# Nanobody substitutions against ribonuclease HII

A tyrosine at the end of a helix stands out at this site on bacterial ribonuclease HII, an enzyme that cleaves RNA in RNA–DNA hybrids. Nearby, a proline and a methionine add nonpolar surface, with charged residues around the edges. The binder is a nanobody of 126 residues.

Target sequence: MVKKYIIVGVDEAGRGPLAGPVVAAAVIIKEDLLPAYINDSKRLSRDRREKLYLIIKDKASEYGVGIVSPKEIDMINIHNANLLAMKKACESIKGDKKHIFYIDGIFPPKIEGIVKCIKHGDALIPVVSAASIIAKVTRDKIMEDIDKDYPMYNFKNNKGYPTKEHISCLEKYGPCEHHRKTFKPILQL

Starting nanobody: QVQLQESGGGLVQPGSSLRLSCAASGFTFSDHVMHWVRQAPGKGPEWVSIINRNSKLINYATSVKGRFSISRDNPSKTLYLQMNSLRPEDSAVYYCARFIRSGGVPVEELMSKDYRGQGTQVTVSS

The predicted pose of the binder on its target:
């Protein structure tokens, strides 16, 4: 009997923002359930991305999400926080099957199983593109929820990224609990 | 109908303290970020302090930081400003105001009657 490996796509969202968590996703989904345009995920409209998010959640055999908070990012830095988020996402994938994790990027998380880092994997590998969408949409929803308590930063629209508006709000109102206090614009306030 | 009513102002000597209150009605107070804004005679409005709905974000204008303290009590729908070590330059009409998101919140928008109360006078004079 030949044992088959199950391919798991892994990607993160939210390394660059000044606020909010980094979010990683691990996804198992058959490629024939994914549209061919998924590899252009960065060019998708918000509406198309949210529709794909729902399709992936419905059709995935399994998926997992790892979330690392701004406080933890400040303690362990963004590089290690990203790896931790990926580790959490991958370890939430359960079962007694052998897995091959296709990780977007060049640095592997410390996890059990076969790990393959694929530079630009979210553009090249459909299951990694699917993980990119899950991570992105999950993170965007978290930022929309944070916006309810902290509307002055406009997280609903900027998702915590350092837009001119966001920097102006930081100068006027100071950082909130969701800001990454060790990131340079905020550290220099 | 939205209503904000400030109180607690008065005539005091330099170094004194005052506590301003703002009673809110006609909206869900606990859902709103709140401000204190002040306006001295012949001057433009000046932002003083901000507090978000759960009191986890609080900040002050540089001119009052360390002397003033903003707080809120959501069950009683009341906003407070504790003003310590008052100076003559703190003399103004003080308004409480609701935060309203538009693509930036200039202080002049907070002076609209739709977003603020009628004010309470604070006069610091020897």

Nothing here has been assayed: all structures and effects on binding are a model's predictions. Numbering runs sequentially along each chain and follows no antibody scheme. Each variant makes one substitution in the running best, initially the starting nanobody, and is compared with it.

## K56->Q

How is predicted binding affected by K56->Q? Negatively. In the binder's CDR2 loop, K56 forms a salt bridge with target E177. Glutamine is polar but uncharged, so losing that attraction is a plausible cause, although the variant cannot be placed reliably on the target. K56 stays.

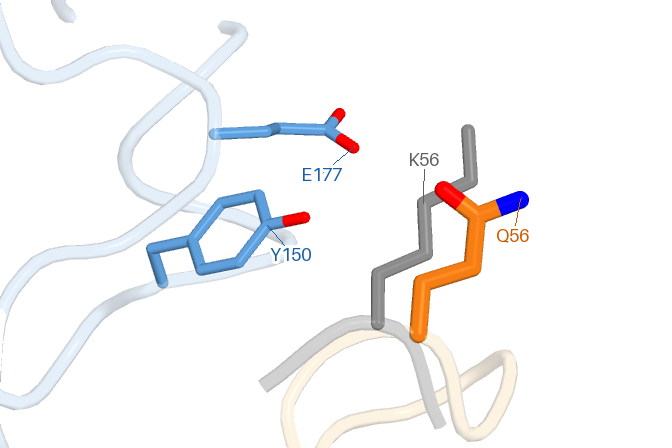
K56->Q near target Y150 and E177, with the old side chain gray, the new one orange and target residues blue. In every panel, a dashed line is a polar contact in that particular model; the discussion ignores those that don't recur across predictions.

## N52->M

With N52->M, would the binder be expected to hold the target more or less firmly? Far less firmly. N52, in CDR2, hydrogen-bonds to the backbone of target D149. Methionine's position is uncertain, but its longer, nonpolar side chain probably cannot replace that bond. N52 is retained.

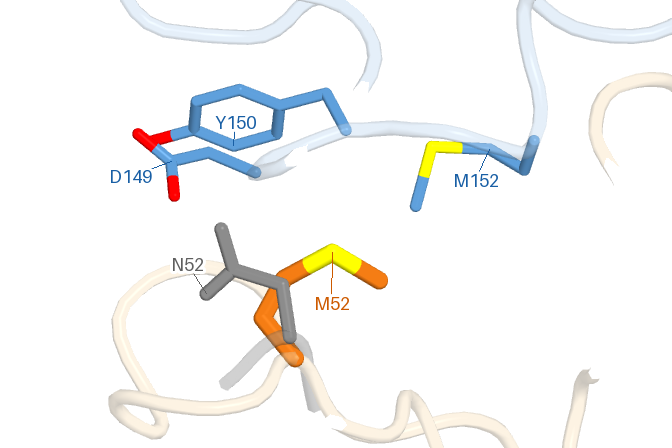
N52->M beside target D149, Y150 and M152.

## L57->Y

Judge the L57->Y variant: does predicted binding climb, drop or hold steady? It drops. L57 of CDR2 nestles against target Y150, M152, Y153 and C176, a largely nonpolar patch. No dependable arrangement emerges for tyrosine, whose rigid ring may be too bulky here. Leucine stays.

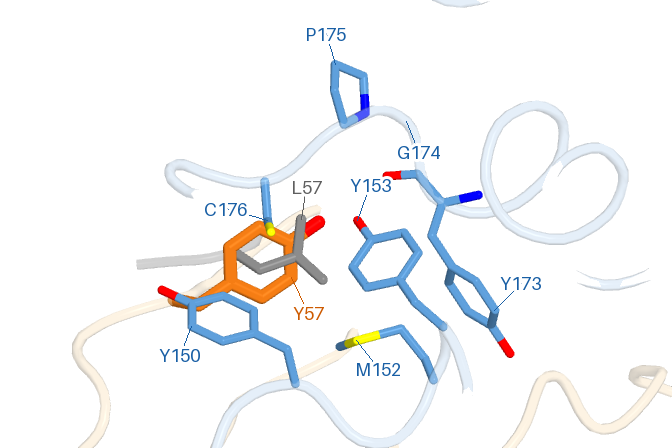
L57->Y among target Y150, M152, Y153, C176 and their neighbours.

## R53->D

Suppose R53->D is introduced: what happens to predicted binding? It decreases sharply. R53 in CDR2 lies against target K148 and D149 and forms a salt bridge with the latter. Aspartate reverses the charge and may repel D149, though the variant's binding geometry is unresolved. R53 remains.

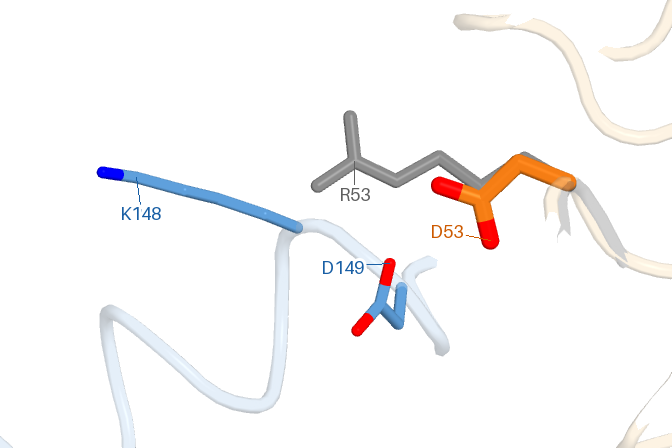
R53->D laid onto the earlier design's pose, beside target K148 and D149.

## N59->M

Is modelled binding preserved, improved or reduced following N59->M? Reduced. N59 of CDR2 both rests against target Y173 and hydrogen-bonds to its backbone. Methionine offers nonpolar surface but no hydrogen-bond donor, which may explain the loss. Its own contacts are uncertain, and the running best is unchanged.

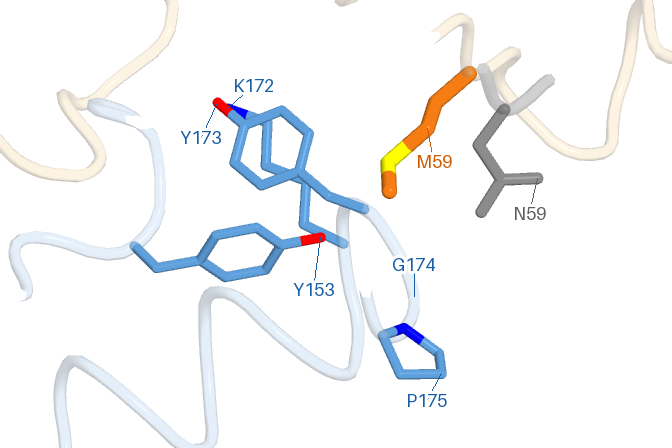
N59->M near target Y153, K172, Y173, G174 and P175.

## N59->F

Is the effect of N59->F on predicted affinity positive, negative or null? Negative. A phenyl ring could in principle stack with target Y173, but no trustworthy structure supports that here. Like methionine, phenylalanine lacks asparagine's amide, so both variants suggest that the bond to the target backbone matters. N59 stays.

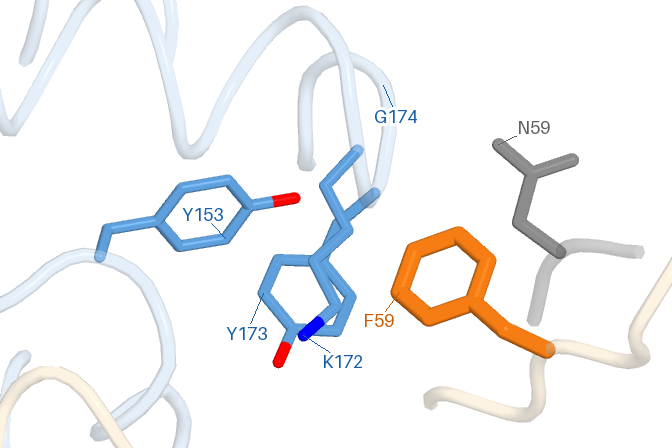
N59->F near target Y153, K172, Y173 and G174.

## N54->S

How is computed binding affected by N54->S? It isn't, really. Binder N54, in CDR2, only grazes target D149 and Y150. Serine makes a hydrogen bond to D149, and binder N52 gains one to the same residue. Perhaps these bonds merely replace bonds to water; the contacts alone do not explain the tie. The substitution is not carried forward.

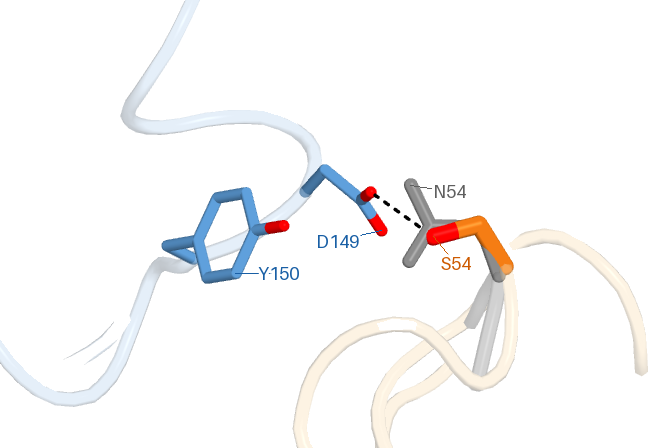
N54->S beside target D149 and Y150.

## R101->S

Given R101->S, would the binder be expected to grip more or less firmly? More firmly. R101 in CDR3 forms a salt bridge with target D147 and a hydrogen bond with target N154, whereas serine makes no lasting contact.

The gains appear elsewhere. Binder I50 meets target M152, binder S102 rests on target N154, and binder G103 forms a backbone-to-backbone hydrogen bond with target P151. The smaller side chain may let CDR3 settle more closely. This variant becomes the running best.

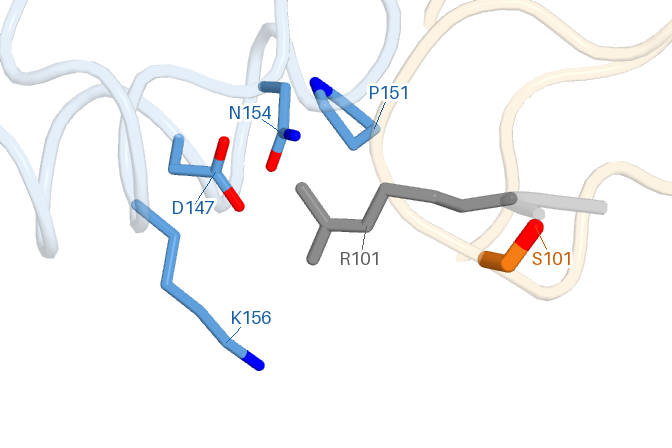
R101->S with target D147, P151, N154 and K156.

## L57->E

Judge L57->E: which way, if any, does predicted binding move? It drops steeply. In the running best, L57 sits against target Y150, M152 and Y153. Glutamate has no reliable placement, but burying a charge in this nonpolar patch would probably be costly. L57 is kept.

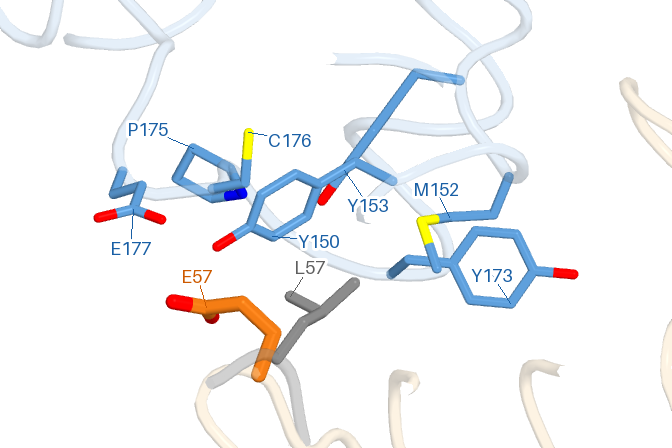
L57->E laid onto the earlier design's pose, near target residues including Y150, M152, Y153 and E177.

## R53->G

If R53->G is introduced, what happens to modelled binding? It decreases greatly. Glycine has no side chain to lean on target K148 or pair with target D149, and the resulting complex is uncertain. Since removal and charge reversal both fare badly, arginine's own contacts appear important. R53 stays.

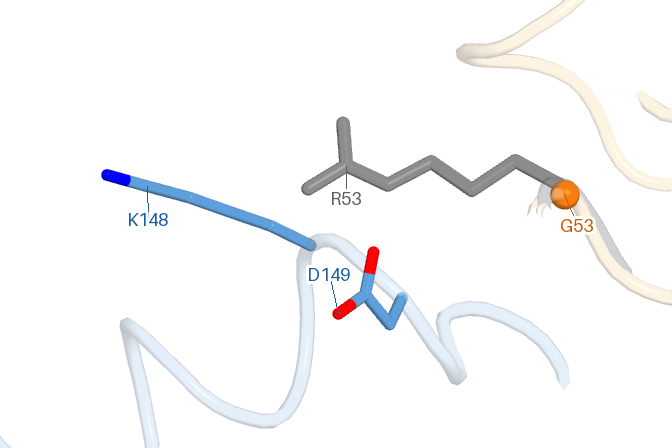
R53->G beside target K148 and D149.

## G103->Y

Is predicted binding preserved, improved or reduced following G103->Y? Greatly reduced. G103 brings the CDR3 backbone close enough to hydrogen-bond with that of target P151. Tyrosine may crowd this approach or disfavor a bend that glycine permits, though the variant gives no clear structure to check. G103 remains.

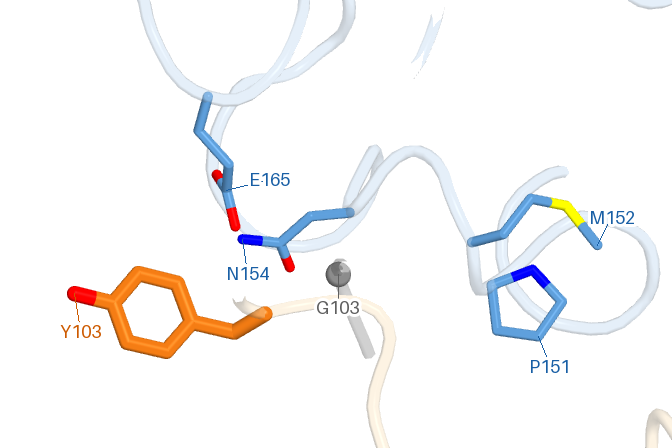
G103->Y near target P151, M152, N154 and E165.

## G104->L

Is the effect of G104->L on computed affinity positive, negative or null? Positive. G104 in CDR3 only brushes target M152, E165, C169 and Y173. Leucine fits against target C169, K172 and Y173, while its backbone hydrogen-bonds to E165. It seems to fill space along the helix that glycine leaves empty. L104 joins S101 in the running best.

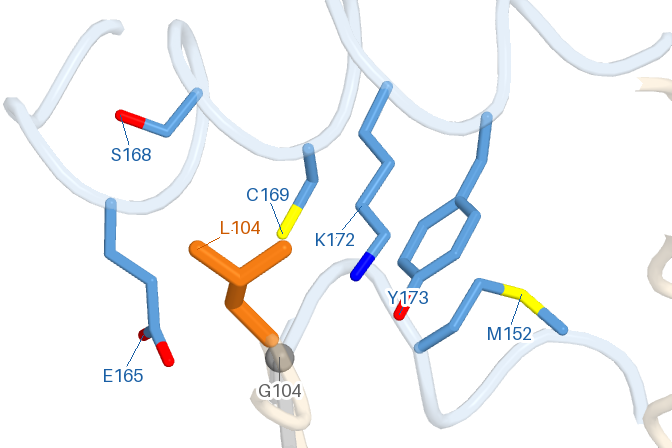
G104->L with target M152, E165, S168, C169, K172 and Y173.

## K56->L

How is predicted binding affected by K56->L? Negatively. Lysine's salt bridge with target E177 gives way to glancing contact with target Y150 and E177. Neither polar glutamine nor nonpolar leucine matches lysine, which points to the positive charge as the useful feature. K56 is retained.

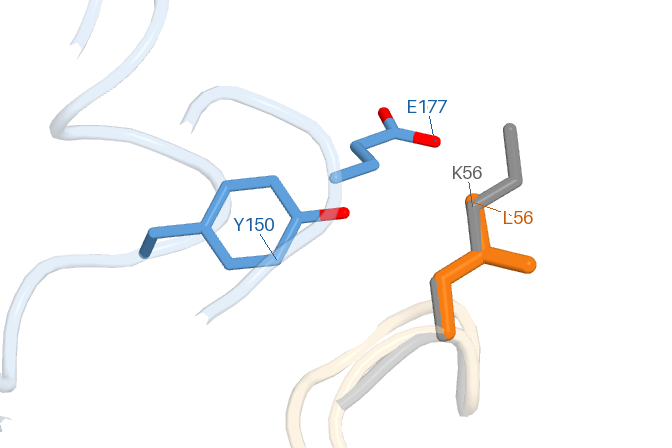
K56->L beside target Y150 and E177.

## L57->F

With L57->F, would the modelled hold on the target be firmer or looser? Looser. Phenylalanine keeps leucine's contacts with target Y150, M152 and C176 but trades Y153 for Y173, and binder N59 stops resting against Y173. As with tyrosine, a flat ring seems to fit less well than a branched chain. L57 stays.

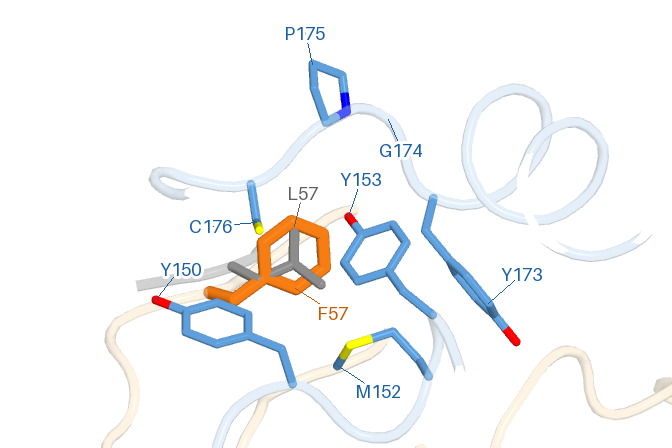
L57->F among target residues including Y150, M152, Y153, Y173 and C176.

## H35->L

Judge the H35->L variant: does predicted binding climb, drop or hold steady? It drops a long way. In the running best, H35 of CDR1 lies against target Y173. Leucine finds no consistent contact, and binder framework residue W47 loses its contact with Y173 too. Histidine's ring may help organize the surface that receives this tyrosine. H35 is kept.

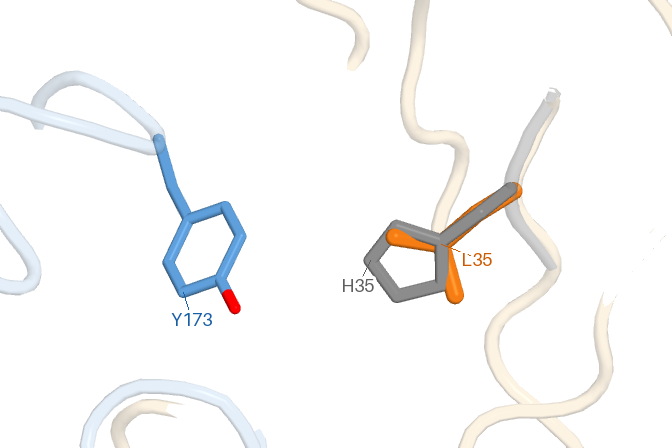
H35->L beside target Y173.

## F99->M

Suppose F99->M is introduced: what happens to predicted binding? It increases. In the running best, F99 of CDR3 contacts only target P151, whereas methionine reaches both P151 and M152. Its flexible chain probably follows this surface better than a rigid ring can. The substitution is carried forward.

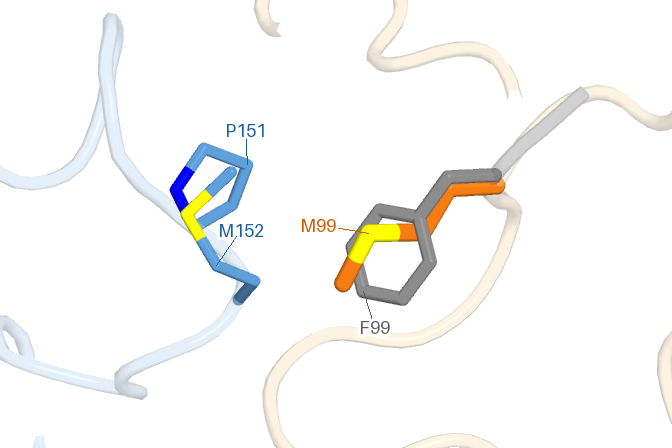
F99->M beside target P151 and M152.

## R101->S, G104->L and F99->M together

The best design overall carries these three CDR3 substitutions. It is predicted to bind far better than the starting nanobody, and its interface is modelled with confidence.

Final nanobody: QVQLQESGGGLVQPGSSLRLSCAASGFTFSDHVMHWVRQAPGKGPEWVSIINRNSKLINYATSVKGRFSISRDNPSKTLYLQMNSLRPEDSAVYYCARMISSGLVPVEELMSKDYRGQGTQVTVSS

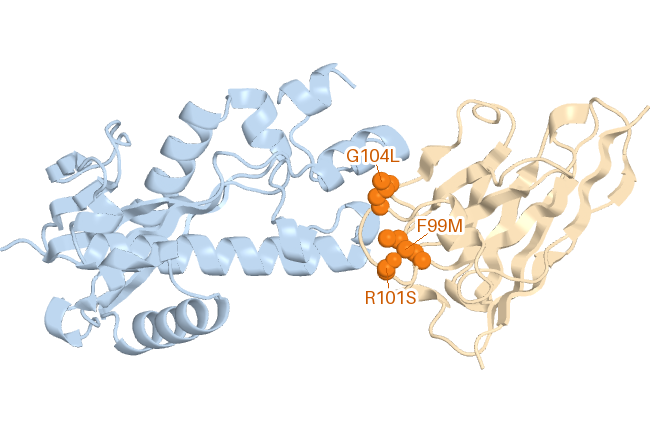
The whole final complex, with the target pale blue, the binder pale orange and side chains that differ from the start as orange spheres.

## What the predictions favor

The predictions favor close packing around target Y173, supplied by binder H35, W47, I50, N59 and L104. Target P151 and M152 are covered by binder V33 and a flexible methionine at 99, while the patch around target Y150 and Y153 suits leucine at binder position 57.

The polar anchors are binder N52 and N59, whose amides bond to the target backbone, and binder R53, which pairs with target D149. Lysine is preferred at binder position 56, although its salt bridge is not among the final design's contacts. Within CDR3, the favored pattern is a small serine at 101, glycine at 103 and a space-filling leucine at 104.

In the binder, the predictions argue against aromatic or acidic side chains at 57, nonpolar replacements at 52 and 59, loss of positive charge at 53 or 56, leucine at 35, and a bulky ring at 103.